Nanobody design against a CP4-like integrase

The nanobody covers a patch of the CP4-like integrase from Enterobacteriaceae made up of two strands, an adjacent helix and nearby loops. All structures and effects on binding described here are a computer model's estimates, presumably sensible but not measured.

Target sequence: MKLNARQVDTAKPREKAYQLADGAGLYLEVVPSGSRYWRMKYRFNGKEKRMAFGVYPAVSLAQARALRNKAKKKLAEGIDPSFAKK

Starting nanobody: EVQLQASGGGFVQPGGSLRLSCAASGSSSLPSLVGWFRQAPGKEREFVSAIRGGGRTTSYYADSVKGRFTISRDNSKNTVYLQMNSLRAEDTATYYCAPDGGFYDENDPDYWGQGTQVTVSS

Here is the predicted structure of the unmutated complex.
């Protein structure tokens, strides 16, 4: 299921944190304080991992999708995107 | 890897003010997007404010701090500031600054750093 910009912008906090999936591992987590976090669930070397892309609205849906696409490309190359080049 | 260090916390009475600093370590430049987050004991970390400085400067605020907090950026000092006015007991927390809008491991304590404690109490 894919999100649209209105769903992201109007997502309201609930008593407990919840997630809205955009697909291919990208989701928005809405926490009770109202903070909305872009994250990606992925697998690397047989382990399930999570990386943070940033907070909405500073990171838009389009920007989060661009980050997901970049992360997927690095994963296809055998690189863990969350382990940044140092 | 850019390390950001939050500082400037302290004890202050309700209605008071503090200015927090977020400095890039060593010779590193500030990331284009820097966020302030806070966490009180027993609560989840929450977004406070963010500033984007590449090209056009844009600031973002959580609803709970709009009108009371002002975020700013000084690229010549590689520092982001959070001016906190009209402080309330609810603002008591450890404040963290961190890069945003990239690939981050939020479970890595180095990503968050030590933070700086703000305590608002009469």

Numbering is sequential along each chain rather than by an antibody scheme, and all mutations are in the nanobody. At the start, its CDR3 runs along the target strand from Arg50 to Val55, CDR1 and CDR2 meet target Ala58, and the framework rests on target Tyr37 and its surroundings.

The first variant makes D100E and F103H in CDR3. Asp100 lies against target Gly54 and hydrogen-bonds to the Val55 backbone, while Phe103 sits in a target pocket lined by Met51, Phe53, Leu67, Lys70, Ala71, Lys74 and Pro81. Predicted affinity is essentially unchanged, and the starting design is kept. Glu100 preserves the hydrogen bond. His103 reaches less of the pocket but bonds to the target Leu67 backbone, which may compensate.

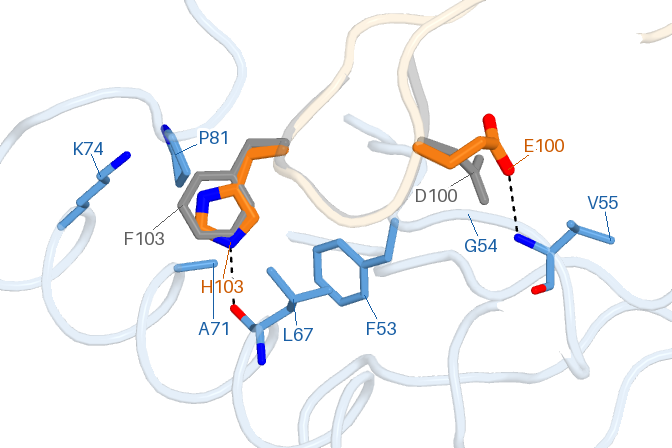
F103H and D100E near target Phe53, Val55 and Leu67, with old side chains gray, new ones orange and target residues blue. The close-ups each come from a single predicted structure, whose polar contacts are dashed; a bond that most other predictions lack is treated as absent in the text.

L33F in CDR1 is paired with R52N in CDR2. Leu33 touches target Ala58, and Arg52 hydrogen-bonds to that residue's backbone. The predicted effect is strongly negative. Phe33 still touches Ala58, but the short Asn52 finds no steady partner, and framework contacts with target Ser33 and Tyr37 are lost, suggesting a less well-seated nanobody.

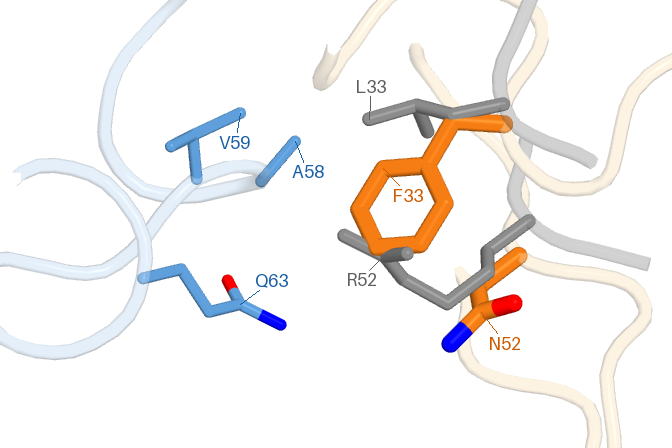
L33F and R52N beside target Ala58, Val59 and Gln63.

D100S and G102S replace the aspartate at target Gly54 and Val55 and a glycine whose backbone pairs with target Phe53. This variant ranks lower. Both serines only graze the target, so the lost hydrogen bonds are a likely cause.

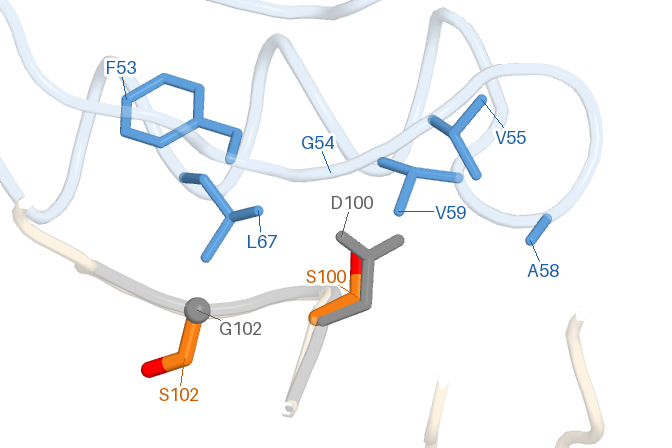
D100S and G102S near target Phe53, Gly54 and Val55.

G102Y changes the same glycine, and E106R replaces a glutamate that forms salt bridges with target Arg39 and Arg50. Predicted affinity falls sharply. The model cannot place this variant reliably. A ring may not fit against the strand, and Arg106 would face two like charges.

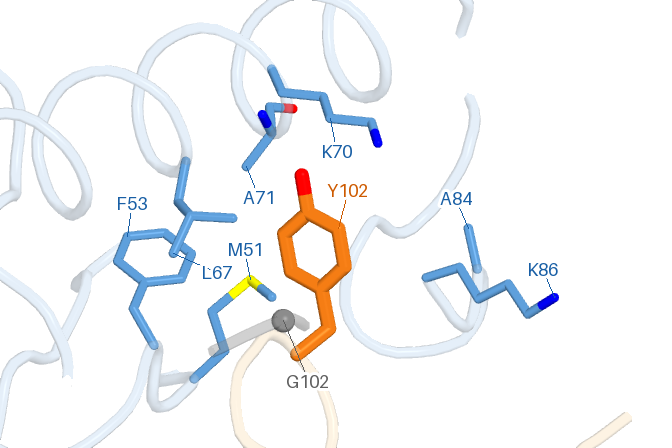
G102Y with target Met51, Phe53 and Leu67.

F103Q, Y104N and E106D alter the pocket residue, a tyrosine whose backbone pairs with target Ala52, and the salt-bridging glutamate. The result is expected to be a much weaker binder. The nanobody shifts, Gln103 loses most of the pocket, Asn104 hardly reaches target Ala52, and Asp106 has no stable contact. Binder Asp105 takes over the bridge to target Arg39, apparently without making up the loss.

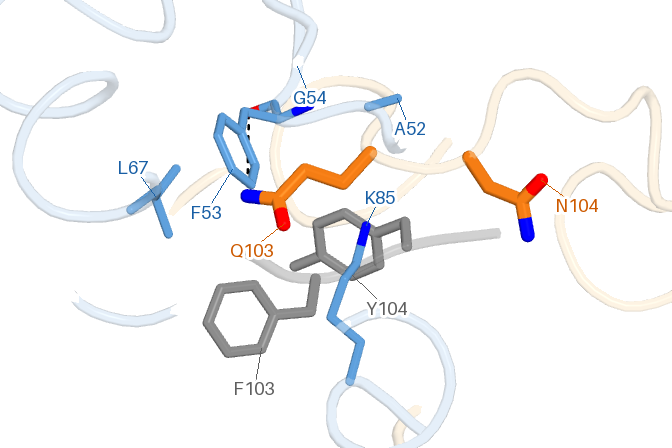
F103Q and Y104N near target Ala52, Phe53 and Lys85, with the old binder laid onto the new pose.

V34I in CDR1 and T57S in CDR2 change residues with no steady target contact, while D100L replaces the aspartate at target Gly54 and Val55. Predicted affinity rises, and this becomes the best design so far, carrying all three forward. Leu100 rests on target Gly54 without the hydrogen bond, and binder Gly102 loses its pairing with target Phe53. Ile34 and Ser57 still make no steady contact. A nonpolar side chain may suit the flat surface over a glycine, though its contribution is not isolated.

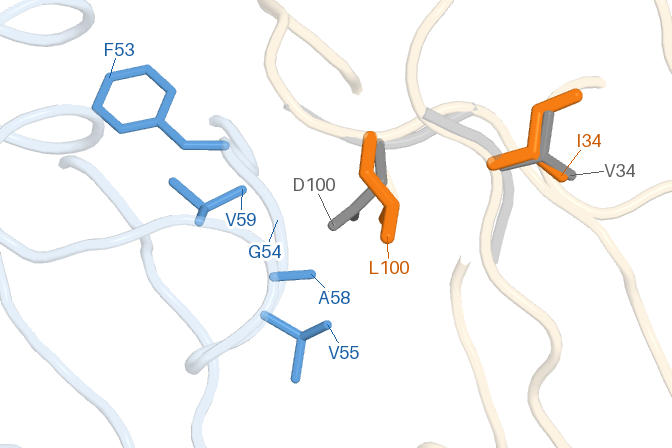
D100L and V34I with target Gly54, Val55 and Ala58.

G101D and Y104W affect residues whose backbones pair with target Phe53 and Ala52, respectively. Together they are expected to hurt considerably. Trp104 keeps its pairing and reaches target Lys86, but Asp101 loses contact, and binder Phe103 slips off target Leu67 and Ala71. The loop may need glycine at 101 to lie close to the strand.

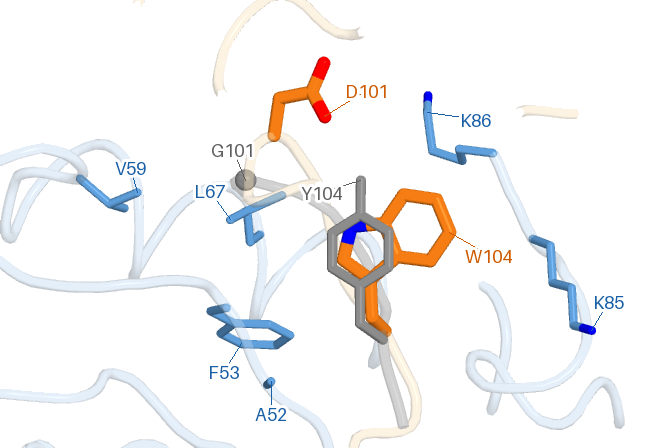
Y104W and G101D near target Ala52, Phe53 and Lys86.

F103Y adds a hydroxyl to the ring in the pocket, and E106K reverses the charge facing target Arg39 and Arg50. The variant ranks far lower. No dependable complex emerges, and repulsion between Lys106 and the arginines is a plausible cause, leaving the tyrosine's effect unclear.

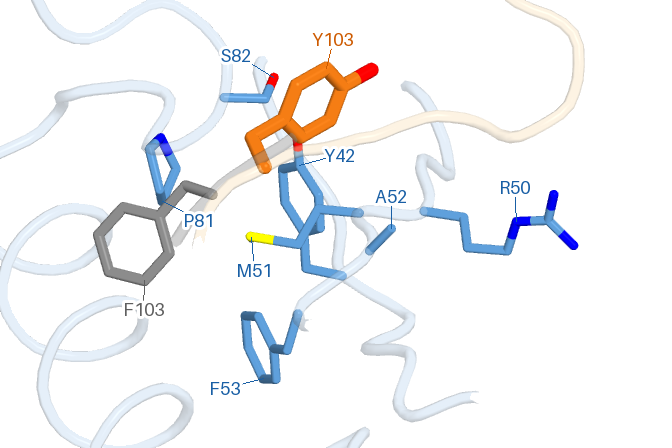
F103Y near target Met51, Phe53 and Pro81, with the variant laid onto the earlier design's pose.

F103I changes the pocket residue again, and D110W replaces a CDR3 aspartate with no steady target contact. The predicted effect is positive, and both mutations join the best design so far. Ile103 keeps most of the pocket, giving up target Leu67 and Lys74 but adding Ser82. Trp110 lies against target Lys86, which also gains a salt bridge from binder Asp108. Aromatic rings pack well along lysine side chains, so this added patch may explain the gain.

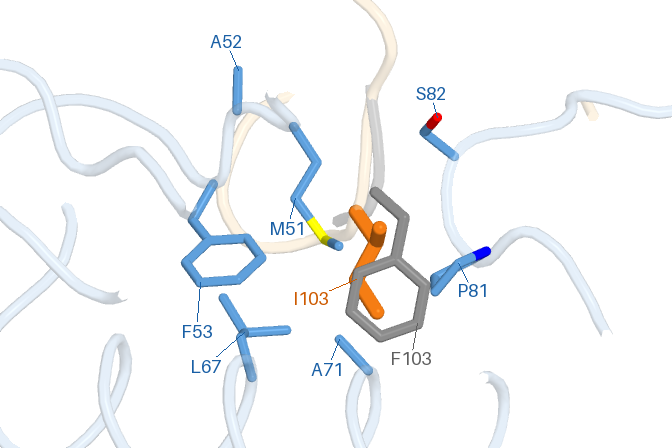
F103I among target Met51, Phe53, Ala71, Pro81 and Ser82.

R52S and Y104G shrink two residues that hydrogen-bond to the target backbone, at Ala58 and Ala52 respectively. Predicted affinity drops steeply. The model finds no convincing placement, perhaps because serine cannot reach as far and glycine loosens CDR3.

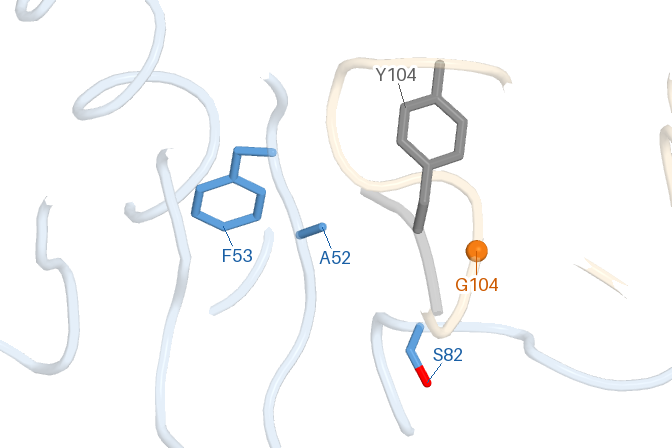
Y104G beside target Ala52, Phe53 and Ser82.

G102M enlarges a glycine that now only skims target Ala52, Phe53 and Leu67, while E106W replaces the glutamate bridging the two target arginines. This is expected to hurt badly. Met102 adds no firm contact, and binder Leu100 leaves target Gly54. Trp106 touches target Tyr37, Ala52 and Gly54, but that packing seems a poor exchange for the salt bridges.

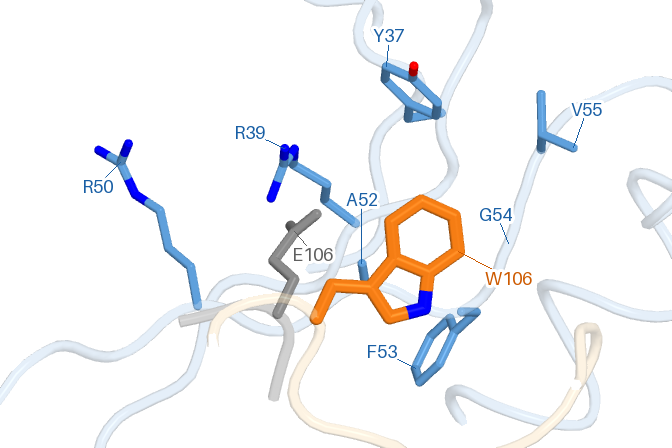
E106W among target Tyr37, Arg39, Arg50 and Ala52.

L100I, G101R and Y104S change the residues meeting target Gly54, Phe53 and Ala52, in that order. The predicted effect is large and negative. With no trustworthy complex to inspect, the cause is uncertain, though arginine may crowd the strand.

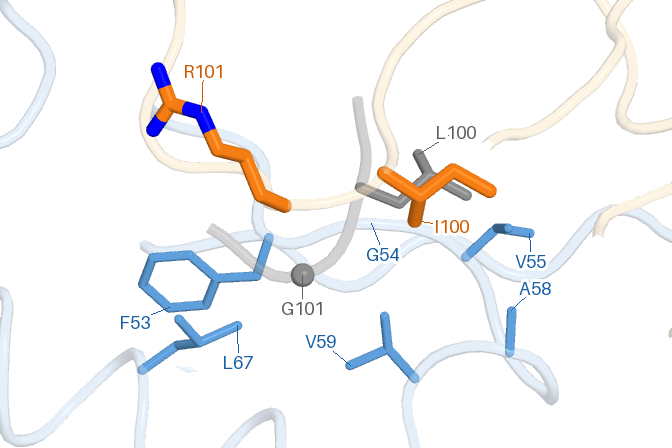
L100I and G101R near target Phe53, Gly54 and Val55.

L100Q, G102S and D105T replace the leucine on target Gly54, the glycine skimming the strand, and an aspartate just brushing target Ser82. The variant ranks much lower. Gln100 restores a hydrogen bond to the target Val55 backbone, while Ser102 and Thr105 make only faint contact. Losing the leucine's packing and the bridge from binder Asp108 to target Lys86 may outweigh that bond.

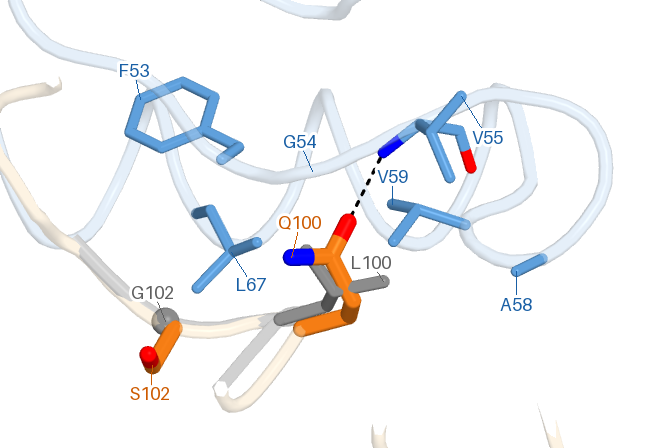
L100Q and G102S near target Phe53, Gly54 and Val55.

R52L, Y104T and W110Y alter the residues touching target Ala58, Ala52 and Lys86, respectively. A far weaker binder is expected. Thr104 retains the backbone pairing, but Leu52 has no steady partner and Tyr110 scarcely reaches the lysine. Binder Leu100 and Gly101 also lose their strand contacts, suggesting that CDR3 is displaced.

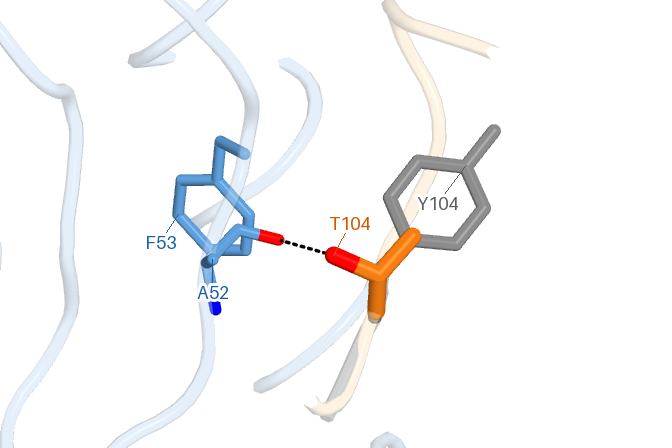
Y104T beside target Ala52 and Phe53.

R52N replaces the arginine bonded to target Ala58, and I103F swaps the pocket isoleucine back to phenylalanine. Predicted affinity falls. Phe103 recovers its original contacts while Asn52 again makes none that last, so the lost hold on Ala58 is a reasonable suspect.

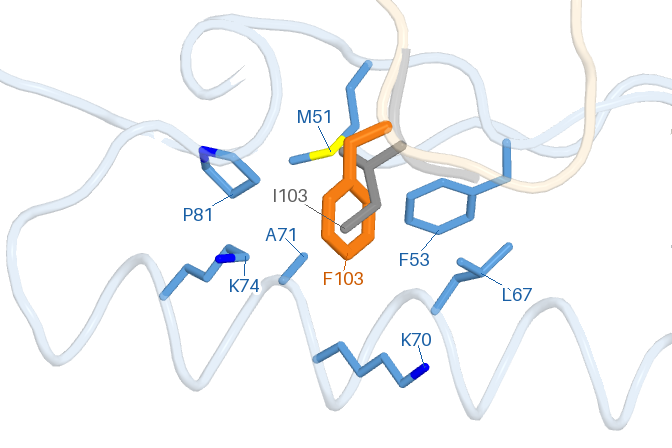
I103F among target Met51, Phe53, Leu67 and Pro81.

R52W and W110Q change the residues at target Ala58 and Lys86. The pair is expected to hurt. Trp52 still hydrogen-bonds to the Ala58 backbone, but Gln110 loses contact and binder Asp108 loses its salt bridge, which points toward the Lys86 patch as the cause.

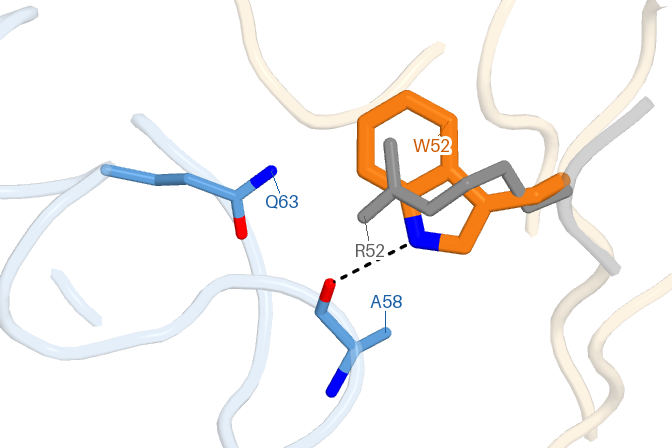
R52W beside target Ala58 and Gln63.

L33I and R52V replace the leucine touching target Ala58 and the arginine bonded to its backbone. This variant ranks higher, and both mutations are kept in the best design so far. Val52 now packs against Ala58, while Ile33 only brushes it. In the framework, Phe47 gains a backbone hydrogen bond to target Tyr37, as Phe37 and Arg45 lose their contacts with that residue. A compact nonpolar side chain may fit Ala58 well, but the two mutations cannot be separated.

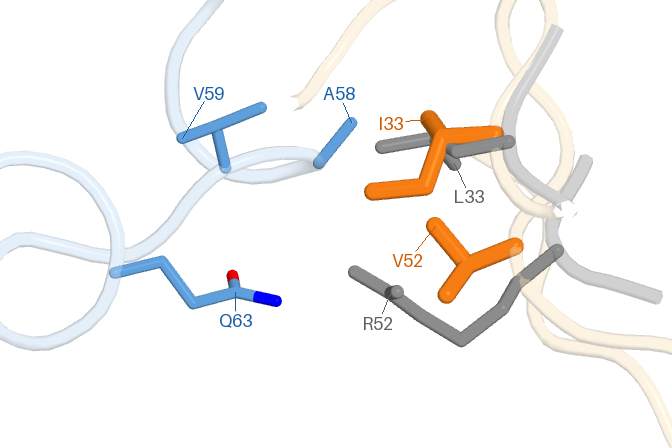
L33I and R52V beside target Ala58, Val59 and Gln63.

V52W, Y104W and D105N change the valine on target Ala58, the tyrosine paired with target Ala52, and the aspartate near target Ser82. Predicted affinity falls a long way. Trp104 and Asn105 keep the old contacts, but Trp52 hardly meets Ala58 and both contacts with target Lys86 disappear. The bulky rings may unsettle the fit.

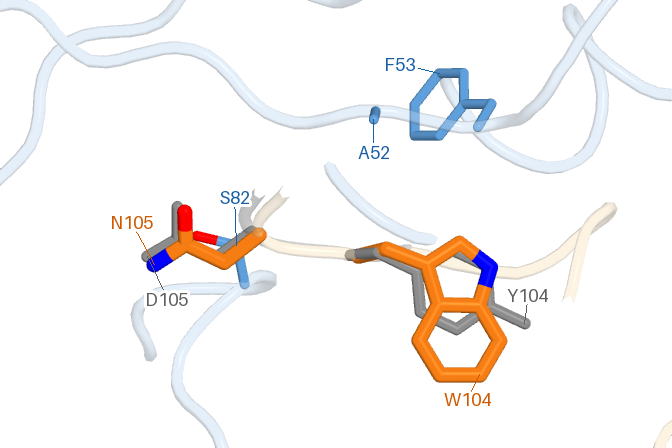
Y104W and D105N near target Ala52, Phe53 and Ser82.

I33L, G102L and Y104F replace the isoleucine brushing target Ala58, the glycine skimming the strand, and the tyrosine paired with target Ala52. The predicted effect is strongly negative. Leu33 regains Ala58 and Phe104 adds packing along the strand, while Leu102 adds nothing firm and binder Leu100 leaves target Gly54. The contacts do not explain so large a drop, though a side chain at 102 may strain the loop.

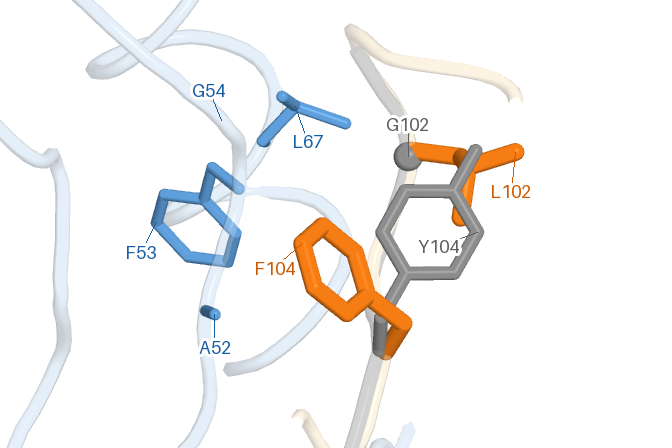
Y104F and G102L near target Ala52, Phe53, Gly54 and Leu67.

The best design overall is the L33I and R52V variant, which also carries V34I, T57S, D100L, F103I and D110W. It ranks far above the start, and its interface is predicted with confidence.

Final nanobody: EVQLQASGGGFVQPGGSLRLSCAASGSSSLPSIIGWFRQAPGKEREFVSAIVGGGRSTSYYADSVKGRFTISRDNSKNTVYLQMNSLRAEDTATYYCAPLGGIYDENDPWYWGQGTQVTVSS

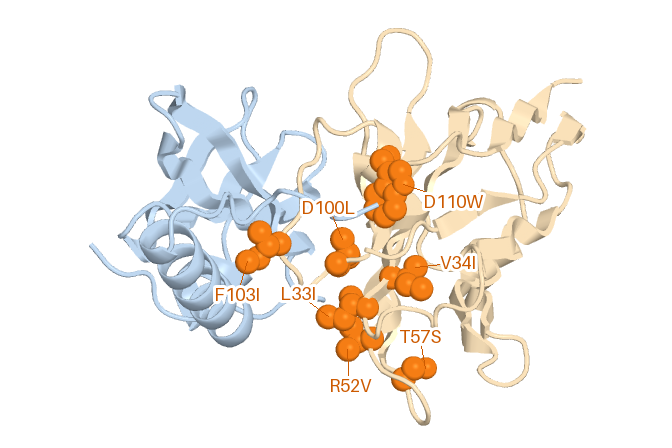
The final complex, with the target pale blue, the nanobody pale orange and side chains that differ from the start as orange spheres.

The predictions favor a CDR3 that lies close along the target strand, with binder Gly101 and Tyr104 pairing with the backbone of target Phe53 and Ala52. They favor nonpolar side chains on either side of Gly101 and Gly102: leucine at 100 over target Gly54, and isoleucine at 103 in the pocket formed by target Met51, Phe53, Ala71 and Pro81, which also accepts phenylalanine. The target's basic residues are best met by binder Glu106 at Arg39 and Arg50, and by binder Asp108 and Trp110 at Lys86. Around target Val55, Pro57 and Ala58, the preferred surface is a compact valine at 52 alongside the framework aromatics Phe37, Phe47 and Tyr60.

The predictions argue against adding side chains at binder 101 or 102, replacing Tyr104, or shortening, neutralizing or reversing the charged side chain at 106. Every variant with such a change ranks lower, although each carries other mutations too, so these are recurring patterns rather than isolated effects.